The target is a DUF503 domain-containing protein from Actinomycetota.

Target sequence: MFTGILELDLLLGDVHSLKEKRTVVRPIVSEVRRRFEVAVAEVGHLQLHRRSLIGVAVVAPDAAHCRRVLDACERWVVARPEIEVLSAHQRLVGDDDEFEAPDVGDDEPSFAQPRQRPGEEDQP

Starting nanobody, numbered sequentially along the chain: QLQLVESGGGLVQAGGSLRLSCTASGSTHRMGWFRQGPGKEREFVAYIFIPSGDTYYADSVKGRFTISRDNAKNTLYLQMNSLKSEDTAVYYCAALGNRPNSRFVWGKGTRVTVSS

In silico complex, binder last:
């Protein structure tokens, strides 16, 4: 069993209150949940008017299914005109990491790791 | 800082073809094409995950557009065939770098106009 996690860091334009932020963020969260049948919520930047961190989670029998679902969520959110996606990070958690471990790219070319370790960016 | 340089836009007759290019200044983990037509919301066109090579297309362009990449040159291509008037838009390249603290970077866009 694999759990896929996607974190989307959003910048909101022309938003001046938490009430106004909810009118932008809630429709996005609802559409992601409905369209892709995933768990999704705002999980960070809760007190900031112009920022929102969206967390997405999916479970599947294999890593490829998790990747496809998270990729679809990411593509859809990045395309939203009312927000700007500042970063997008995906992480996979397996039962015992013997199948699709996060280090799938241990022999890949220098310009790509298909599964980067998200969260390292927030550690100053 | 990751930077993107787009080219290849222009005026083309319906049924014609154009090839867009986007060169990245460094290694990328994801690259894609998005577009915004006059008075419309920006929409997804095509996306590639590197290094798996997995590609994705919007339904409206599937079978007509092909995304590809030259890994040695860090250059993303969009081959657009059988162009229609509804394909008229500013086309944007977007990319996410390889590092954990990378941000999505957007190009300035290249205009494509399809005349009927």
């Amino acid at each position: 069993m694999f759990t896929g996690i996607l974190e989307l860091d959003l910048l909101l334009g022309d938003v001046h209150s938490l009430k106004e932020k909810r009118t932008v963020v809630r429709p996005i969260v609802s559409e992601v949940r409905r369209r892709f049948e995933v768990a999704v919520a705002e999980v960070g930047h809760l007190q900031l008017h112009r920022r929102s961190l969206i967390g997405v989670a999916v479970v599947a029998p294999d890593a490829a299914h998790c990747r496809r679902v998270l990729d679809a969520c990411e593509r859809w959110v990045v395309a939203r005109p009312e927000i700007e996606v500042l970063s997008a990070h995906q992480r996979l958690v397996g039962d015992d990491d013997e199948f699709e471990a996060p280090d799938v790219g241990d022999d890949e070319p220098s310009f790509a790791q298909p599964r980067q370790r998200p969260g390292e960016e927030d550690q100053p | 800082q990751l930077q993107l340089v787009e080219s290849g836009g222009g005026l083309v007759q319906a049924g014609g073809s154009l090839r867009l290019s986007c060169t990245a200044s460094g290694s990328t983990h994801r690259m894609g094409w998005f577009r915004q037509g006059p008075g419309k919301e920006r929409e997804f066109v095509a996306y590639i995950f590197i290094p798996s090579g997995d590609t994705y297309y919007a339904d409206s362009v599937k079978g007509r557009f092909t995304i590809s990449r030259d890994n040695a040159k860090n250059t993303l291509y969009l081959q657009m065939n059988s162009l229609k008037s509804e394909d008229t838009a500013v086309y944007y390249c977007a990319a996410l770098g390889n590092r954990p603290n990378s941000r999505f970077v957007w190009g300035k866009g290249t205009r494509v106009t399809v005349s009927s």

All structures, gains and losses described here are computed estimates, not measurements.

The first variant carries F104→L in the binder's CDR3, and the predicted effect is negative. Leucine keeps the position hydrophobic but gives up the broad aromatic ring. Neither design is placed reliably on the target, so no particular contact can be blamed. The starting design remains the incumbent, the best so far.

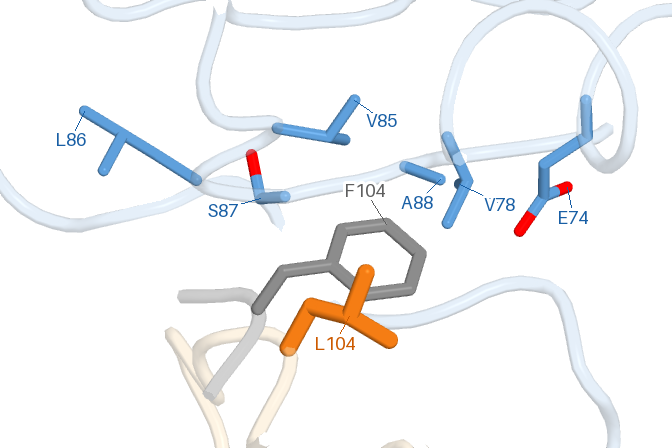
F104→L, with the old side chain in gray, the new one in orange, and target residues E74, V78 and V85 to A88 in blue. Only one of the repeated predictions is pictured each time, with dashes for its possible hydrogen bonds; the text goes by what most predictions agree on, which may be fewer bonds.

R30→G, in CDR1, is inferior by the score. The swap removes a long, positively charged side chain and frees the backbone. With the docking uncertain both before and after, we cannot tell which change matters.

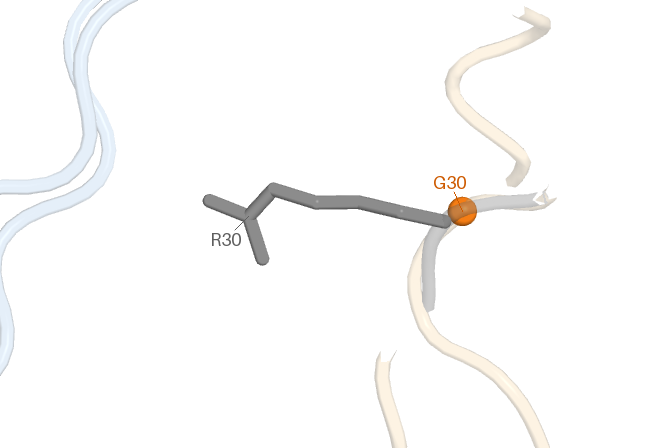
R30→G in superimposed binders, with no target residue near enough to draw.

For S102→G, in CDR3, the predicted effect is negative. Glycine lacks serine's hydroxyl and may loosen the loop, but there is no dependable model of the complex against which to check that idea.

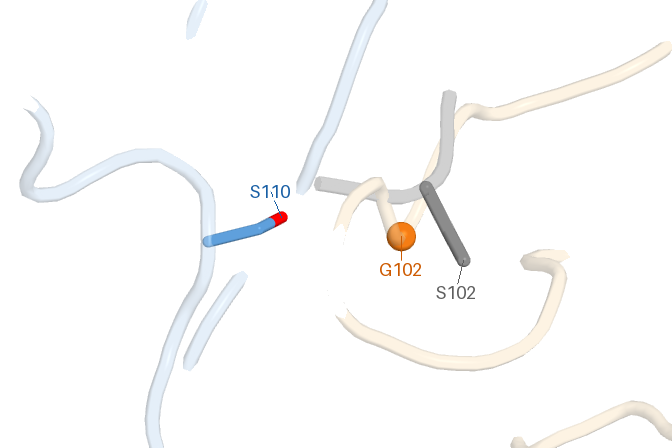
S102→G in superimposed binders, with target S110.

Y47→K, just ahead of CDR2, gives a variant that is inferior by the score. A flat aromatic side chain becomes a flexible cation, and the binder's position on the target stays unresolved.

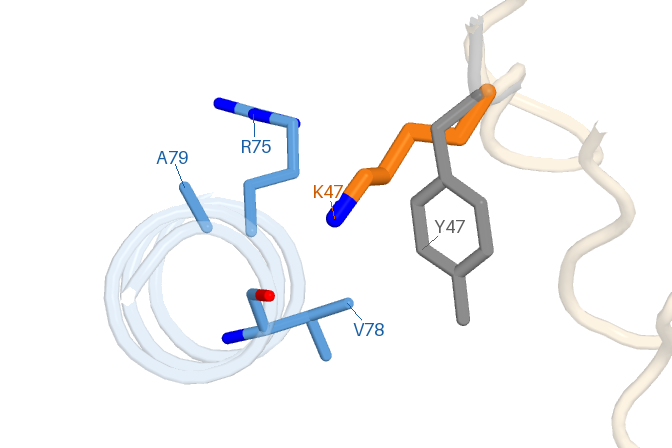
Y47→K in superimposed binders, with target R75, V78 and A79.

Back in CDR1, T28→Y has a negative predicted effect. Tyrosine offers much more surface for packing than threonine, yet adding it here produces no well-defined binding mode.

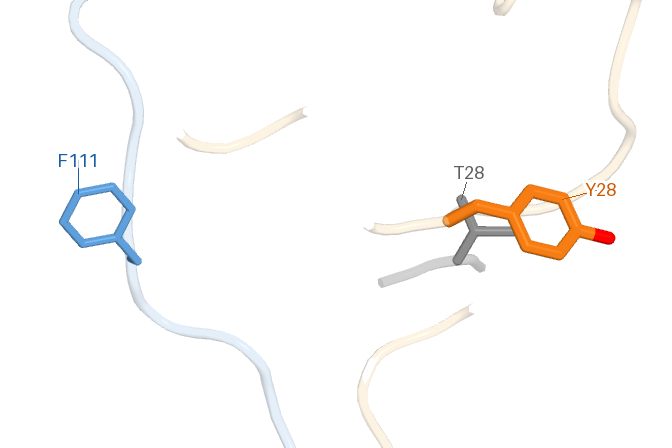
T28→Y, shown with target F111.

Y47→T is inferior to the incumbent by the score. Threonine keeps a hydroxyl, though on a short, branched side chain. Since both lysine and threonine fall short, the size or ring of tyrosine may be useful here, although neither variant supplies trustworthy contacts.

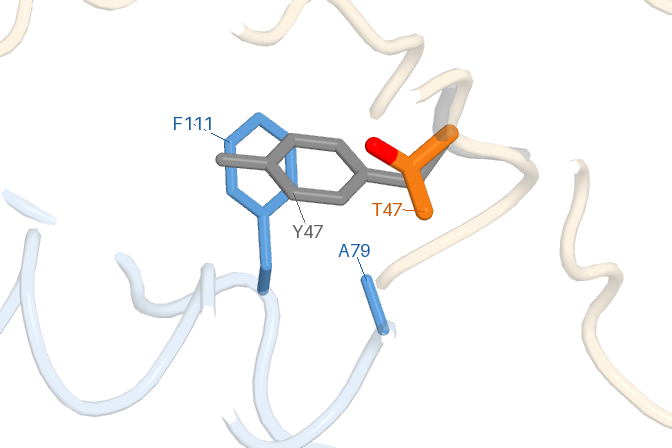
Y47→T in superimposed binders, with target A79 and F111.

With P100→H, in CDR3, the predicted effect is positive. The histidine makes no persistent contact with the target, so contacts do not explain the gain. Proline restricts the backbone and lacks an amide hydrogen, and replacing it may let the loop take a more suitable shape. This variant becomes the incumbent.

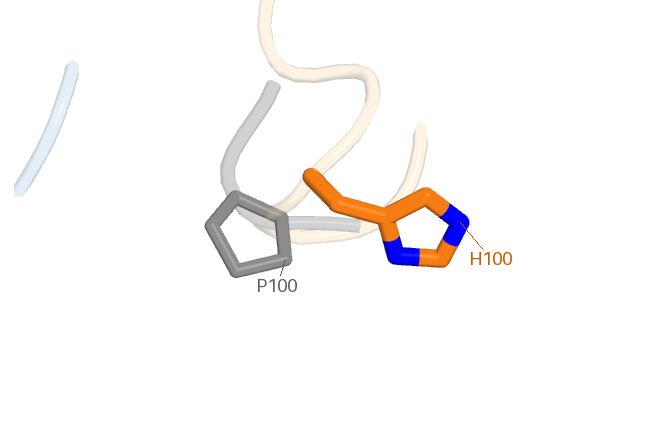
P100→H in superimposed binders, with no target residue within drawing range.

At the neighboring position, R99→S is far superior by the score. In the incumbent, R99 forms a salt bridge with D107, in an acidic stretch toward the target's C-terminus. After the swap the binder repositions, and S99 only grazes target H89, a strand residue. Binder H100 and S102 both gain backbone hydrogen bonds to H89.

A plausible reading is that arginine holds the loop in a less productive arrangement, while the small, neutral serine lets it settle against the strand. A salt bridge, then, is not always worth keeping. S99 is carried forward along with H100.

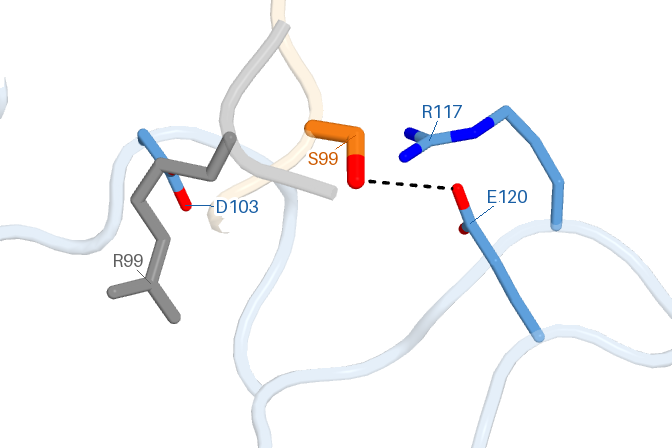
R99→S in superimposed binders, with target D103, R117 and E120.

F104→Y has a strongly negative predicted effect. The incumbent's F104 rests against target V85, and its backbone hydrogen-bonds to the backbone of target L86. Tyrosine adds only a hydroxyl, yet the variant can no longer be docked with confidence. The site may lack either room or a hydrogen-bond partner for that polar group.

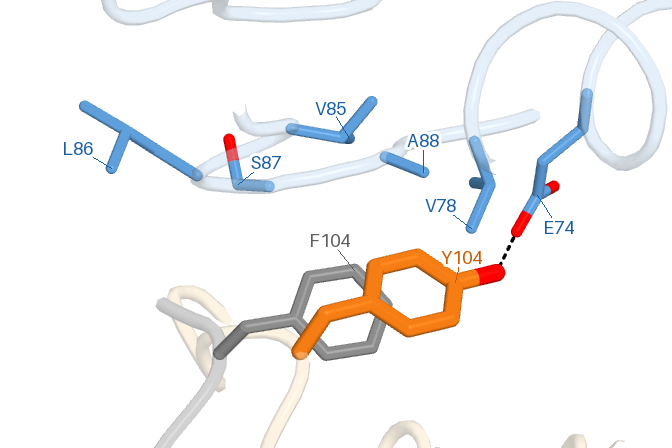
F104→Y among target E74, V78 and V85 to A88.

Y56→E, at the far edge of CDR2, is far inferior by the score. Y56 lies against R75 on the target's helix, whereas the glutamate variant has no reliable placement. One might expect an acid to pair well with arginine, but the result suggests that R75 is better served by a broad ring along its side chain.

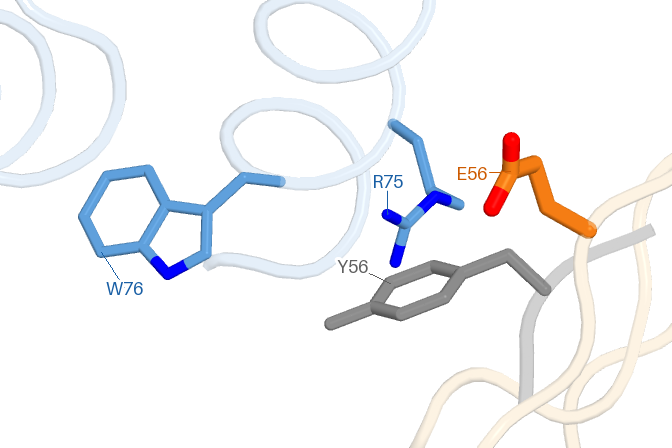
Y56→E beside target R75 and W76.

The predicted effect of R30→L is negative and large. In the incumbent, R30 both packs against E74 of the target helix and forms a salt bridge with it. Leucine offers nonpolar bulk without the charge or reach, and the binding mode becomes uncertain. The ion pair therefore seems to help anchor the binder.

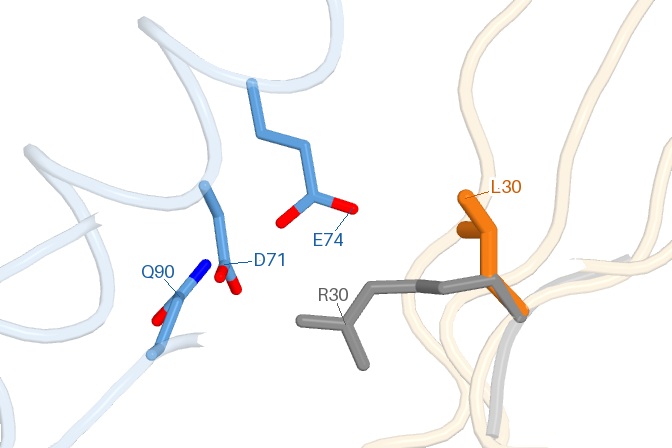
R30→L in superimposed binders, with target D71, E74 and Q90.

P51→D, within CDR2, is superior by the score. The binder shifts on the target, but neither proline nor aspartate holds a steady contact, so the cause is open. A freer loop or longer-range attraction to target arginines could contribute. D51 joins the incumbent.

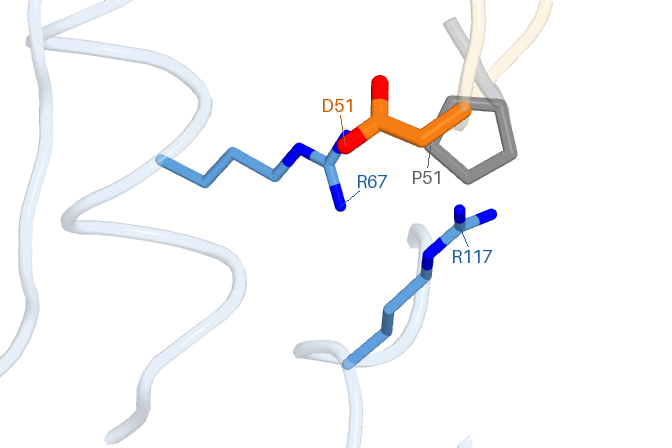
P51→D, shown with target R67 and R117.

For H29→S, in CDR1, the predicted effect is positive. Neither residue engages the target consistently, and elsewhere binder L96 loses its packing against target H89, so the contacts do not account for the gain. Perhaps a smaller side chain suits the loop that presents R30. S29 is kept.

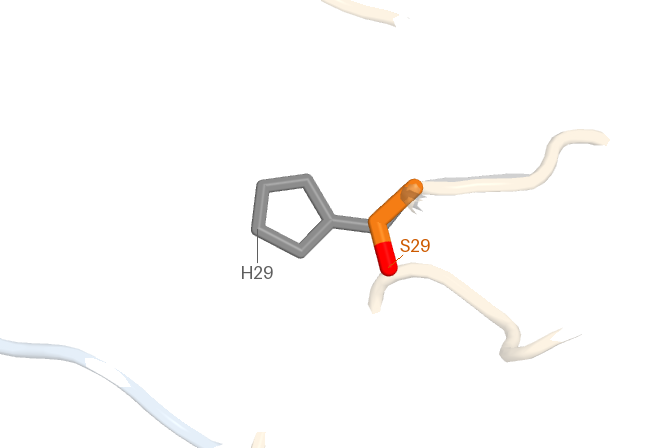
H29→S, with no target residue close enough to appear.

In CDR2, F49→H is far inferior by the score. Phenylalanine spreads across D71, E74 and R75 of the target helix. Of these, histidine keeps only D71, packing against it and adding a hydrogen bond.

The binder also moves. Its R42 loses a salt bridge with target E84, and its F44 leaves target V78 and A79 for R75. Binder R30 gains a hydrogen bond to the backbone of target A88, and binder F34 now meets target A79. Apparently these new contacts do not repay the loss of the wider hydrophobic footprint and the ion pair.

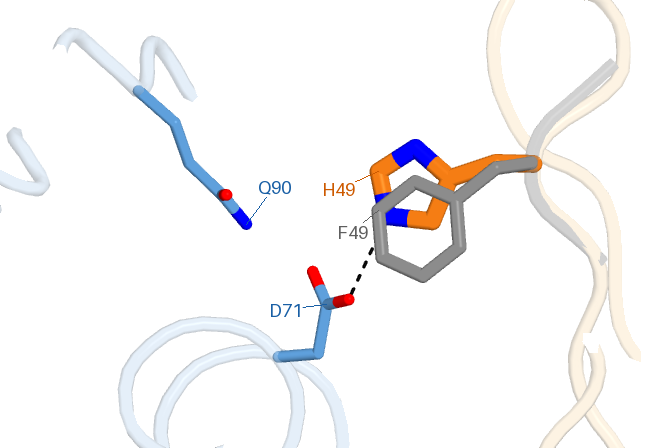
F49→H in superimposed binders, with target D71 and Q90.

R30→G, now made on the present incumbent, has a strongly negative predicted effect. Glycine can supply neither the packing nor the salt bridge with target E74, and the modelled complex loses its definition. The penalty is larger than in the starting design, plausibly because there is now an organized interface to lose. Together with the leucine result, this points to a need for length and positive charge.

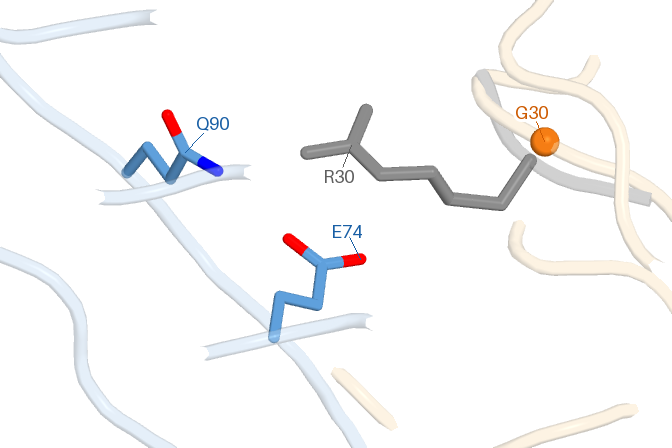
R30→G in superimposed binders, with target E74 and Q90.

By the score, R103→P in CDR3 is far inferior. R103 forms a salt bridge with target D9 and lies against L86, despite the like charge of target R51 nearby. Proline only brushes L86 and S87. As the binder shifts, H100 and S102 lose their backbone hydrogen bonds to target H89, although H100 gains packing and a different hydrogen bond there. Proline probably costs twice, by removing a useful side chain and by bending the loop out of register with the strand.

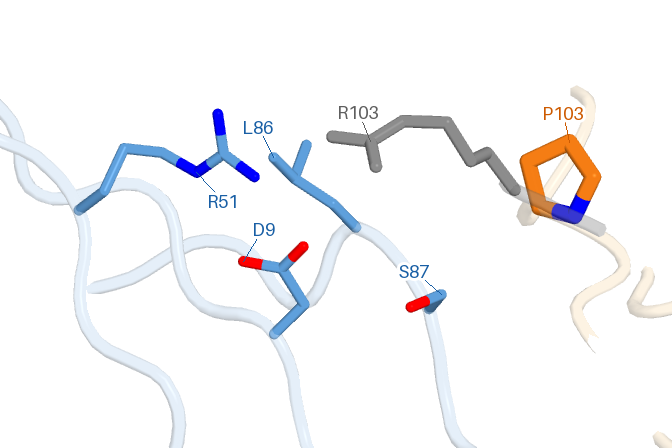
R103→P among target D9, R51, L86 and S87.

The best design overall is H29→S + P51→D + R99→S + P100→H. It is far superior to the start by the score, and its interface is predicted with confidence.

Final sequence: QLQLVESGGGLVQAGGSLRLSCTASGSTSRMGWFRQGPGKEREFVAYIFIDSGDTYYADSVKGRFTISRDNAKNTLYLQMNSLKSEDTAVYYCAALGNSHNSRFVWGKGTRVTVSS

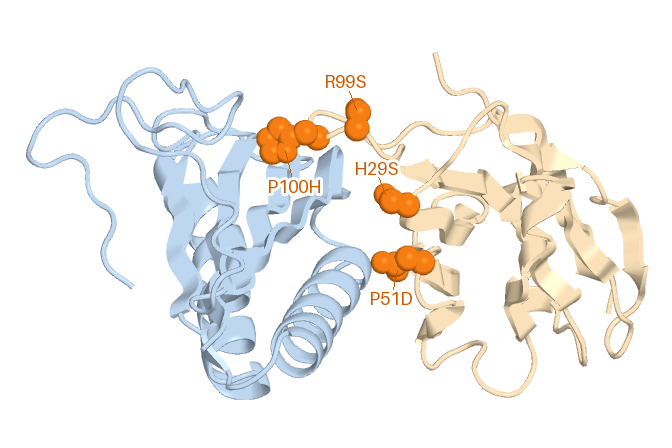
The whole final complex, with the target in pale blue, the binder in pale orange and the side chains that differ from the start as orange spheres.

The predictions favor a binder that covers both the target's helix and its adjoining strand. On the helix, they favor a long cation at binder position 30 to pair with target E74, surrounded by aromatic rings. Binder F49 covers D71, E74 and R75, binder Y56 lies on R75, and binder Y47 hydrogen-bonds to E74 while packing on it and V78. Framework F34 and F44, never varied, cover the hydrophobic patch at target V78 and A79.

Along the strand, the models favor a CDR3 whose backbone can hydrogen-bond to target H89 from positions 100 and 102, and to target L86 from position 104. They prefer phenylalanine at 104, against target V85 and S87, and arginine at 103, reaching target D9. Binder R42 and W106 hold target E84, and binder L96 rests on target A88, though no swap tests these.

Outside the main side-chain contacts, the predictions favor serine at 29 and 99, aspartate at 51 and histidine at 100. They disfavor arginine at 99, proline at 51, 100 or 103, glycine at 102, loss of the charge at 30, loss of the rings at 47 and 56, and more polar rings at 49 and 104.